User: The target is a bacterial ferredoxin, a small iron-sulfur protein that carries electrons. What site does this nanobody recognize?

Target sequence: MPHSIVTGICEGVADCVSACPVACIHPGPGKNVKGTDWYWIDFATCIDCGICLQVCPVEGAILPEERPDLQKTP

Starting nanobody: QVQLVESGGGMVQPGGSLRLSCAASGFTFSNYYMSWVRRAPGKGPEWVSTIDRKGKNLYYADSVKGRFTISRDNAKNTLYLQMNSLKPEDTALYYCARPAKYDGDEYEEGHWGQGTQVTVSS

Backbone model:
Amino acid sequence: MPHSIVTGICEGVADCVSACPVACIHPGPGKNVKGTDWYWIDFATCIDCGICLQVCPVEGAILPEERPDLQKTP
Amino acid sequence: QVQLVESGGGMVQPGGSLRLSCAASGFTFSNYYMSWVRRAPGKGPEWVSTIDRKGKNLYYADSVKGRFTISRDNAKNTLYLQMNSLKPEDTALYYCARPAKYDGDEYEEGHWGQGTQVTVSS
Repeated sequence: MPHSIVTGICEGVADCVSACPVACIHPGPGKNVKGTDWYWIDFATCIDCGICLQVCPVEGAILPEERPDLQKTP
Repeated sequence: QVQLVESGGGMVQPGGSLRLSCAASGFTFSNYYMSWVRRAPGKGPEWVSTIDRKGKNLYYADSVKGRFTISRDNAKNTLYLQMNSLKPEDTALYYCARPAKYDGDEYEEGHWGQGTQVTVSS
């Protein structure tokens, strides 16, 4: 199961992008509800490695499951 | 141009050891996280290990934890994977992977090397 970014919790830190070995994490347009940059995971490219979750400093921003309901465009 | 060249693969018996190297060029190596990813016959890519820019934080897949050690030498632009207690399940083509990067205004694509074959067999 691919990982998901909870776009309403993301704070634009982008450590997940910097660590992703398959480059499946991309910037979204505009700002999220927190007024920060936000990112999203291409579920088809994700290899379910979990490195994004391990490096993200924002609790709850990344989940180890496919949640398109939480990875919505803000 | 970005180049990643893996070496150090080979055939080894179960319980043996190998040390993989990845020579990096064409980019500022010390500015990137680096990863090892492997592809076993008939399977998709499997993440093995990741190391941060300074080599301070090391991350491992559960399947290799305690047996493999990732390291880097930023002065030599080289990434390493020390593999101990090798098992037949570790048989795969091992790739050195550099992630993508957003550099303010610019996107830099991720890159993989061509891979080095590791075969663990009696």

Model: The site is largely nonpolar, including target Ala19, Pro21, Pro27 and Ile51, with polar groups at Ser18, His26 and Asp37. All structures and binding effects here are computed, not measured. Numbering is sequential along each chain and follows no antibody scheme.

Nanobody framework residues Val37, Pro45, Trp47 and Trp112 cover target Pro21, Ile47, Cys49 and Ile51. CDR1 meets target Ser18 and Ala19, CDR2 reaches Ser18 and the helix carrying Ile51, and CDR3 lies against Val17, Ser18 and Pro27.

User: What happens on mutating the binder's tyrosine 33 to phenylalanine and tyrosine 102 to tryptophan?

Model: Predicted binding is stronger, and this candidate becomes the current lead. Phe33 in CDR1 keeps the tyrosine's contacts with target Ser18 and Ala19. In CDR3, Tyr102 rests on target Val17 and Pro27, whereas Trp102 rests on Pro27 and Tyr39 and hydrogen-bonds to Asp37, plausibly through its indole NH.

Binder Tyr107 also gains a hydrogen bond to target His26, and binder Ser35 and Trp47 replace Val37 against target Pro21. This candidate alone cannot divide the credit between the mutations.

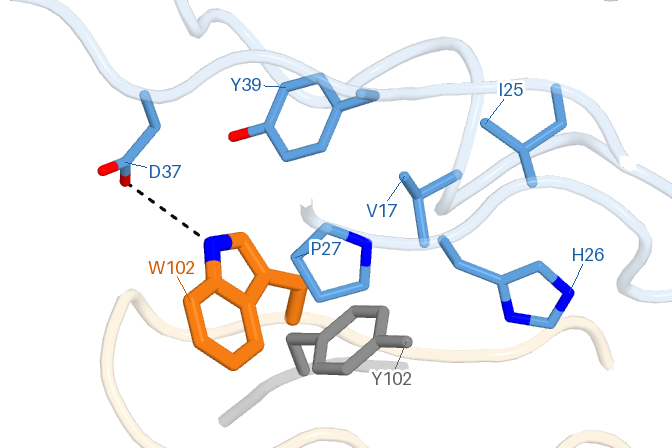
Tyrosine 102 to tryptophan, with the old side chain gray, the new one orange, and target residues including Pro27, Asp37 and Tyr39 blue. Only one of the repeated predictions is pictured each time, with dashes for its possible hydrogen bonds; the text counts only contacts that most of the models share.

User: What about asparagine 31 to aspartate?

Model: The candidate is predicted to bind better, so Asp31 joins the current lead. This CDR1 position has no steady contact with the target before or after. Binder Val37 regains target Pro21, but the contacts do not show why the added negative charge helps.

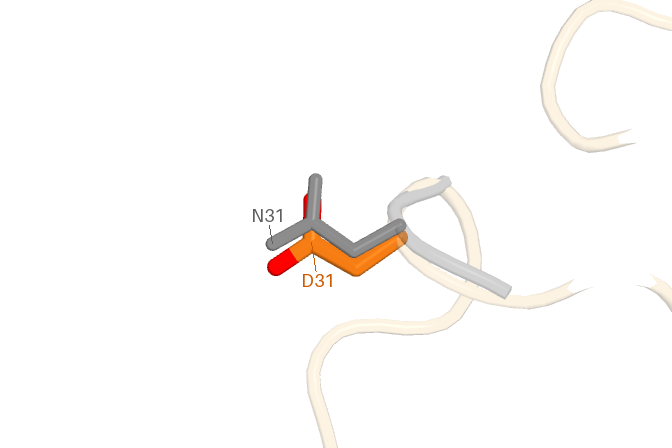
Asparagine 31 to aspartate, with no target residue near enough to draw.

User: And arginine 53 to lysine with tryptophan 102 to tyrosine?

Model: Predicted binding is much weaker. In CDR2, Lys53 loses the arginine's hydrogen bond to target Ser18. Tyr102 returns to target Val17 and Pro27, giving up Asp37 and Tyr39. Binder Tyr107 also leaves target His26, and binder Ser35 leaves target Pro21. Either mutation could be responsible, and neither is kept.

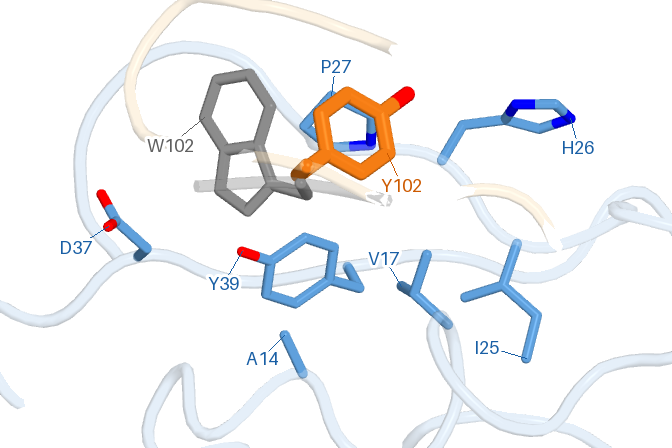
Tryptophan 102 to tyrosine, near target Val17, Pro27, Asp37 and Tyr39.

User: How does serine 35 to leucine fare?

Model: It is predicted to destabilize the complex severely. The small Ser35 of CDR1 sits against target Pro21, and with leucine no reliable binding arrangement emerges. There is probably too little room for a larger, branched side chain.

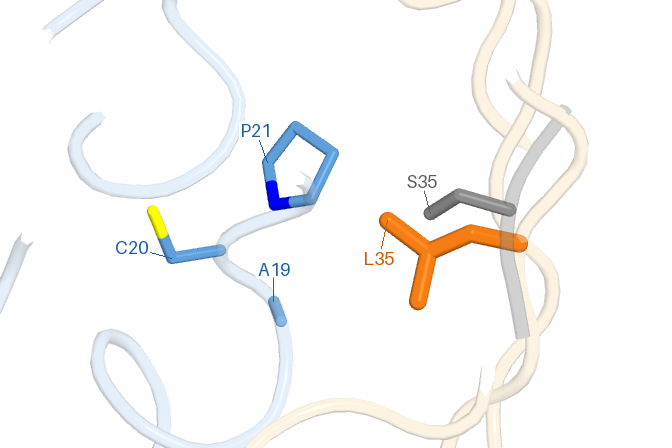
Serine 35 to leucine, beside target Ala19, Cys20 and Pro21.

User: What does proline 99 to tyrosine do?

Model: Predicted binding is greatly reduced. Pro99 in CDR3 lies against target Ser18, while the tyrosine candidate cannot be placed with confidence. The aromatic ring may be too large for this spot.

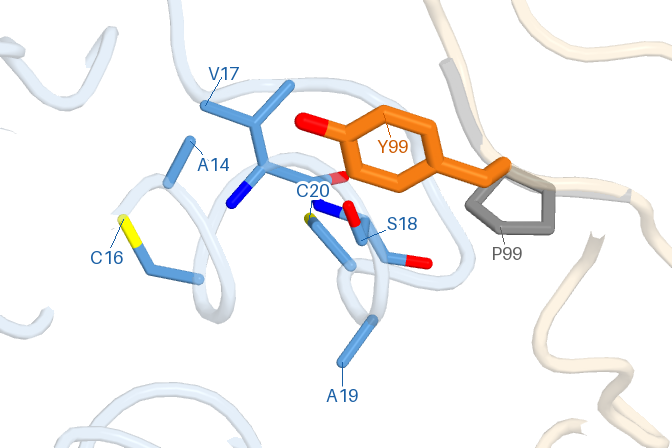
Proline 99 to tyrosine, overlaid on the earlier design's pose near target Val17, Ser18 and Cys20.

User: And tyrosine 59 to valine with tyrosine 107 to glutamate?

Model: This pair is predicted to bind far worse, with no dependable pose. In the current lead, Tyr59 of CDR2 covers target Ile51, Gln54 and Val55, while Tyr107 of CDR3 lies on target His26 and Pro27 and hydrogen-bonds to the histidine. Removing both rings plausibly strips two separate patches, though their individual costs are unknown.

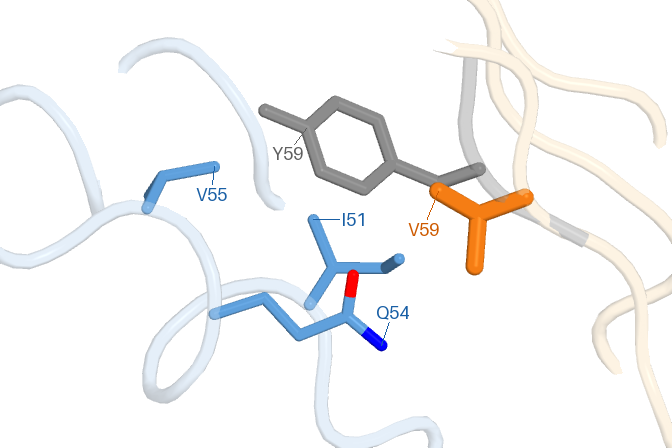
Tyrosine 59 to valine, beside target Ile51, Gln54 and Val55.

User: What does proline 99 to glycine do?

Model: Predicted binding is improved, and Gly99 enters the current lead. Where proline presses on target Ser18, glycine only grazes Ser18 and Cys20, so added contact does not explain the gain. Dropping the rigid ring may relieve crowding or let CDR3 settle more comfortably.

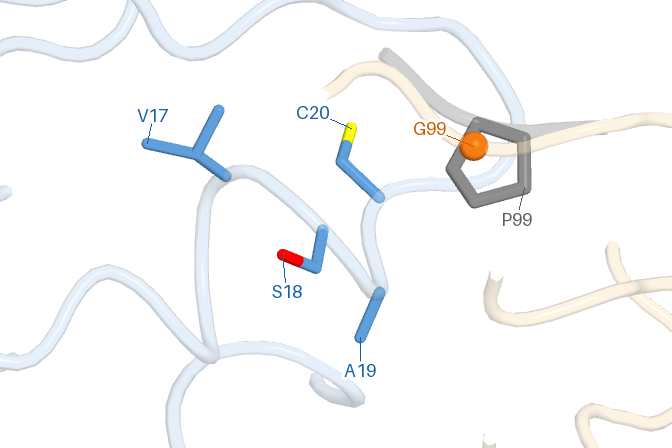
Proline 99 to glycine, near target Ser18 and Cys20.

User: What about arginine 53 to glycine?

Model: Predicted binding is essentially unchanged, and the current lead keeps Arg53. Glycine loses the hydrogen bond to target Ser18 and makes no lasting contact in its place. That bond seems to contribute little, perhaps because water can satisfy the serine about as well.

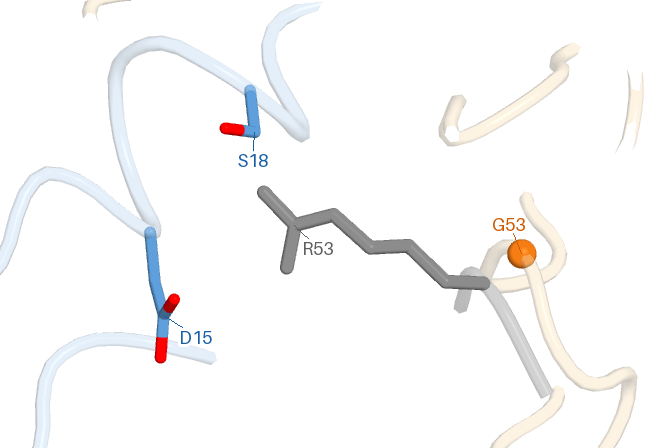
Arginine 53 to glycine, near target Asp15 and Ser18.

User: And phenylalanine 33 to proline?

Model: The candidate is predicted to bind more weakly. Phe33 spans target Ser18 and Ala19, but proline reaches only Ser18. Binder Ser35 also loses target Pro21, and binder Arg53 loses its bond to target Ser18. Proline offers less surface and may distort the neighboring backbone.

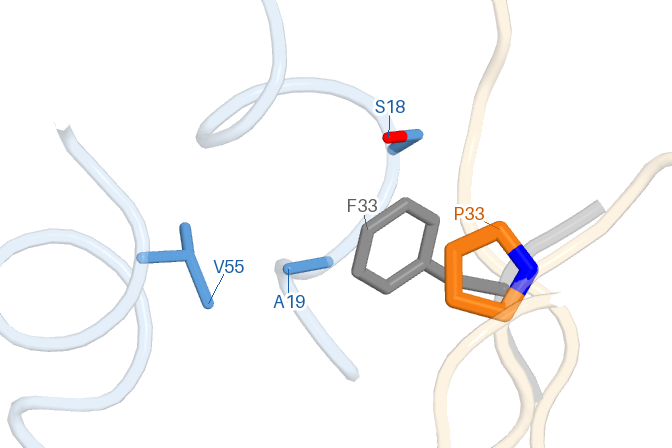
Phenylalanine 33 to proline, near target Ser18, Ala19 and Val55.

User: How does glycine 99 to isoleucine fare?

Model: It is predicted to destabilize the complex strongly. Glycine's light touch on target Ser18 and Cys20 gives way to an uncertain placement of the nanobody. Isoleucine branches close to the backbone, where space appears scarce.

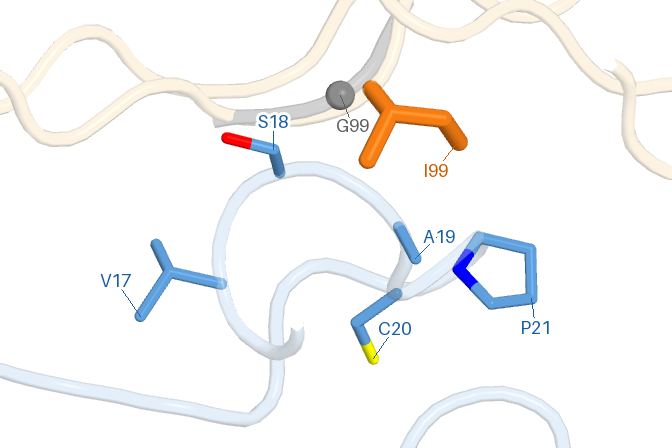
Glycine 99 to isoleucine, beside target Ser18, Cys20 and Pro21.

User: What about phenylalanine 33 to tyrosine with tryptophan 102 to phenylalanine?

Model: Predicted binding is weaker. Tyr33 still meets target Ser18 and Ala19. Phe102 keeps target Pro27 and Tyr39 and touches Asp37, but its ring has no donor for the hydrogen bond. That loss is a plausible cause, although the mutation at binder position 33 may contribute.

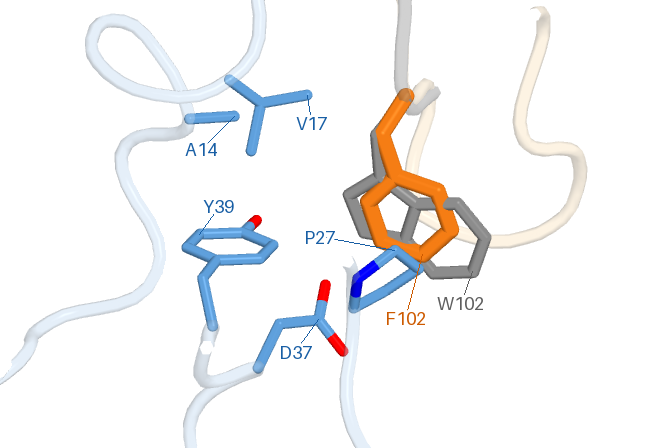
Tryptophan 102 to phenylalanine, near target Pro27, Asp37 and Tyr39.

User: And glycine 99 to leucine?

Model: The candidate is predicted to bind much worse. No convincing complex forms once leucine replaces the glycine beside target Ser18 and Cys20. Leucine branches farther out than isoleucine, which suggests that bulk matters more than the branch point.

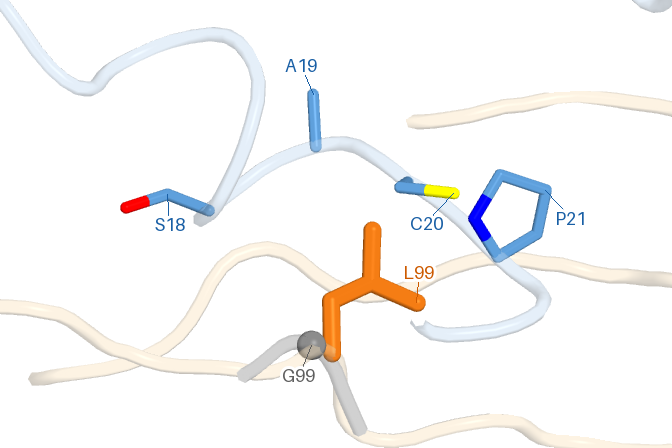
Glycine 99 to leucine, beside target Ser18, Cys20 and Pro21.

User: What do threonine 50 to asparagine and tryptophan 102 to tyrosine do together?

Model: Predicted binding is sharply reduced. Asn50 in CDR2 keeps the threonine's contact with target Ile51 and adds a hydrogen bond to the backbone of target Ala19. Tyr102 stays on target Pro27 and Tyr39 but loses the bond to Asp37. The new bond does not rescue the pair, and the effect of Asn50 alone is unknown.

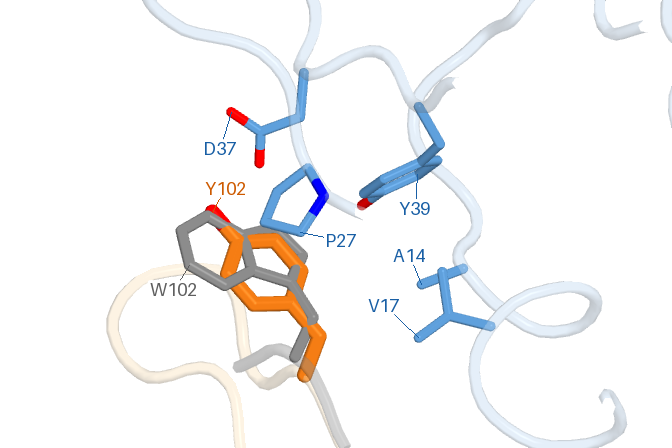
Tryptophan 102 to tyrosine, near target Pro27, Asp37 and Tyr39.

User: And tryptophan 102 to tyrosine by itself?

Model: Predicted binding is far weaker, which isolates the value of Trp102. Tyrosine retains target Pro27 and Tyr39 without bonding to Asp37. Binder Ser35 loses target Pro21, while binder Tyr107 gains a bond to the backbone of target Ile25. The indole probably combines a broad face with a well-placed donor in a way tyrosine cannot copy.

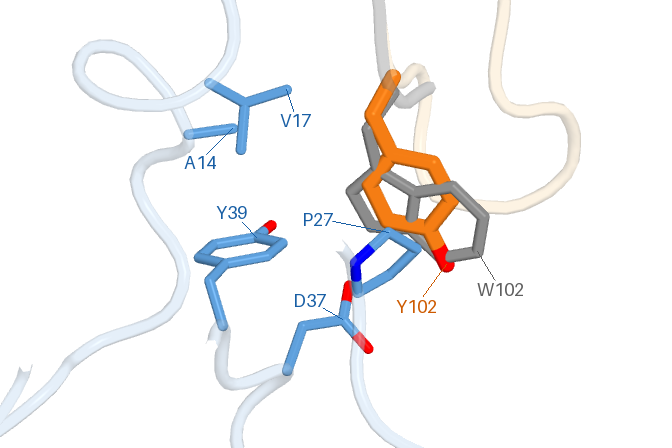
Tryptophan 102 to tyrosine, with target Val17, Pro27, Asp37 and Tyr39.

User: What about glycine 99 to phenylalanine?

Model: It is predicted to destabilize the complex greatly, leaving no trustworthy pose. Even a flat, nonpolar ring seems too large where glycine skims target Ser18 and Cys20.

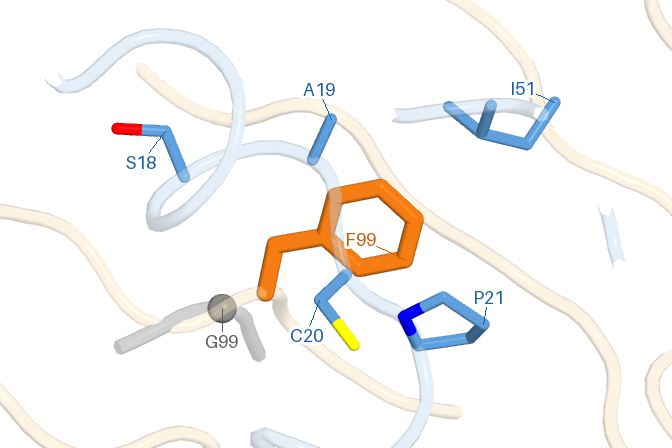
Glycine 99 to phenylalanine, near target Ser18, Cys20, Pro21 and Ile51.

User: How does glycine 104 to isoleucine fare?

Model: This candidate is predicted to bind much more weakly. Gly104 in CDR3 only brushes target Asp37, and isoleucine makes no consistent contact. So small a contact change does not explain the drop. The loop may need glycine's flexibility to hold nearby Trp102 in place.

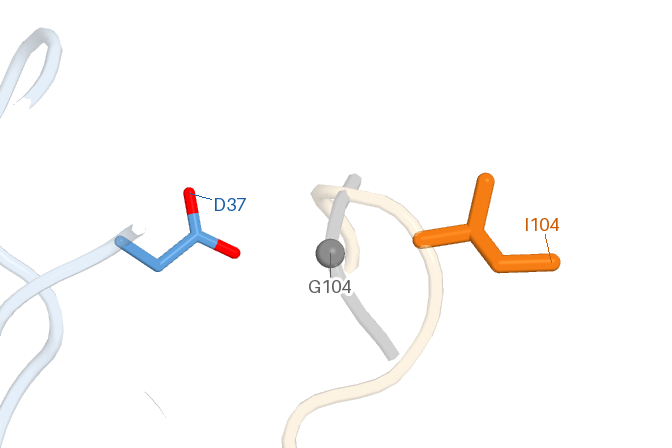
Glycine 104 to isoleucine, near target Asp37.

User: And glycine 99 to methionine with glycine 110 to phenylalanine?

Model: Predicted binding is greatly reduced, and the nanobody's position becomes uncertain. In the current lead, these CDR3 glycines lightly touch the target, Gly99 at Ser18 and Cys20 and Gly110 at Ala23. Crowding by Met99 would fit the other bulky replacements there, so Phe110 cannot be judged separately.

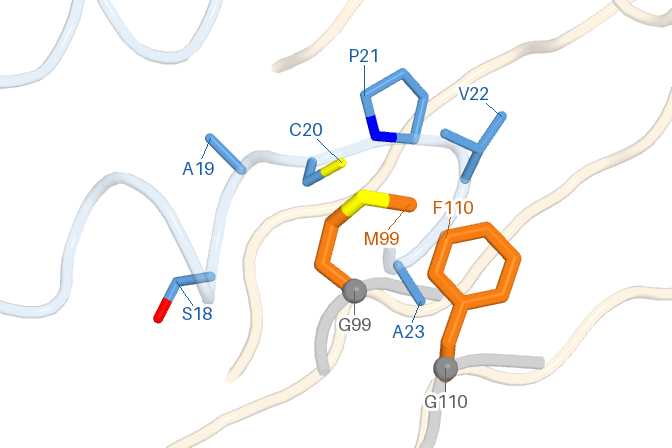
Glycine 99 to methionine and glycine 110 to phenylalanine, along target Ser18 through Ala23.

User: What does tryptophan 102 to arginine do?

Model: The candidate is predicted to bind far worse. Arg102 keeps only target Pro27, losing Tyr39 and forming no salt bridge with Asp37 despite its positive charge. Binder Tyr107 shifts its hydrogen bond from target His26 to the Ile25 backbone. Opposite charge apparently cannot replace the indole's shape.

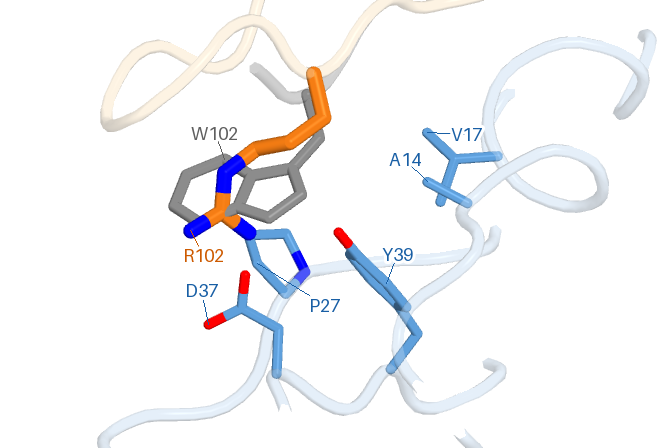
Tryptophan 102 to arginine, near target Pro27, Asp37 and Tyr39.

User: What about phenylalanine 33 to tyrosine with tryptophan 102 to tyrosine?

Model: Predicted binding is much weaker. Tyr33 keeps target Ser18 and Ala19, and Tyr102 keeps target Pro27 and Tyr39 but lacks the Asp37 bond. Binder Tyr107 gains a bond to the backbone of target Ile25. Since Tyr102 alone causes a large loss, this says little about Tyr33.

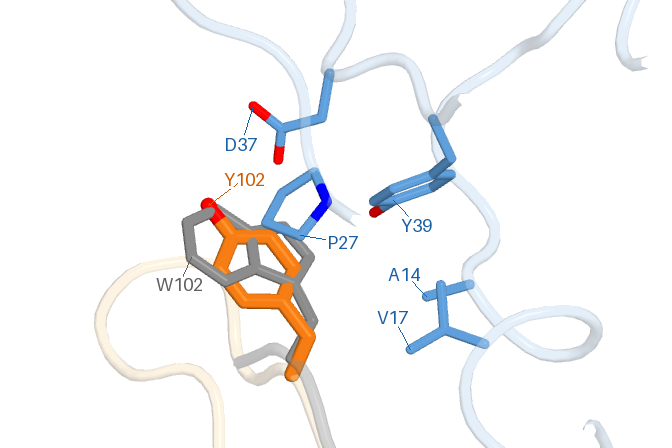
Tryptophan 102 to tyrosine, beside target Pro27, Asp37 and Tyr39.

User: Which design is best overall?

Model: It is the current lead, which carries asparagine 31 to aspartate, tyrosine 33 to phenylalanine, proline 99 to glycine and tyrosine 102 to tryptophan. It is predicted to bind far more tightly than the starting nanobody, with a confidently modelled interface.

Final sequence: QVQLVESGGGMVQPGGSLRLSCAASGFTFSDYFMSWVRRAPGKGPEWVSTIDRKGKNLYYADSVKGRFTISRDNAKNTLYLQMNSLKPEDTALYYCARGAKWDGDEYEEGHWGQGTQVTVSS

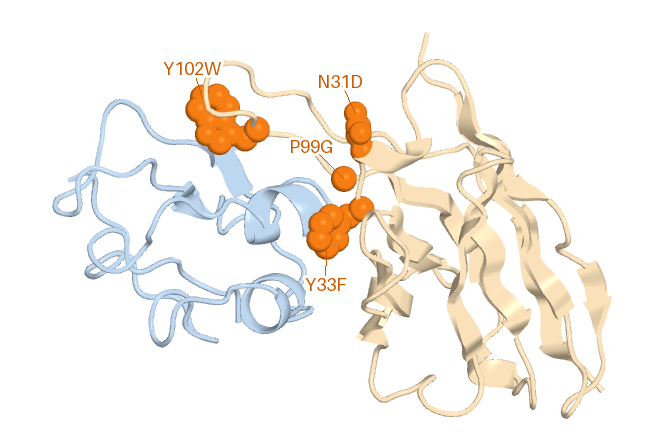
The whole final complex, with the target pale blue, the binder pale orange and the side chains that differ from the start as orange spheres.

User: What does this target want from a binder?

Model: The predictions favor tryptophan at binder position 102, covering target Pro27 and Tyr39 while bonding to Asp37. They favor an aromatic ring over proline at binder position 33, against target Ser18 and Ala19. Binder Tyr59 and Tyr107 appear worth keeping, though they are tested only together. Binder Val37, Trp47, Thr50 and Trp112 complete the interface around target Pro21 and Ile51, but none is mutated alone.

Elsewhere in the binder, the predictions favor small residues: glycine at 99 and 104, and serine at 35. Asp31 is favored for no clear structural reason, while Arg53 appears dispensable. The changes to avoid are added bulk at 35, 99 or 104, proline at 33, and tyrosine or arginine at 102.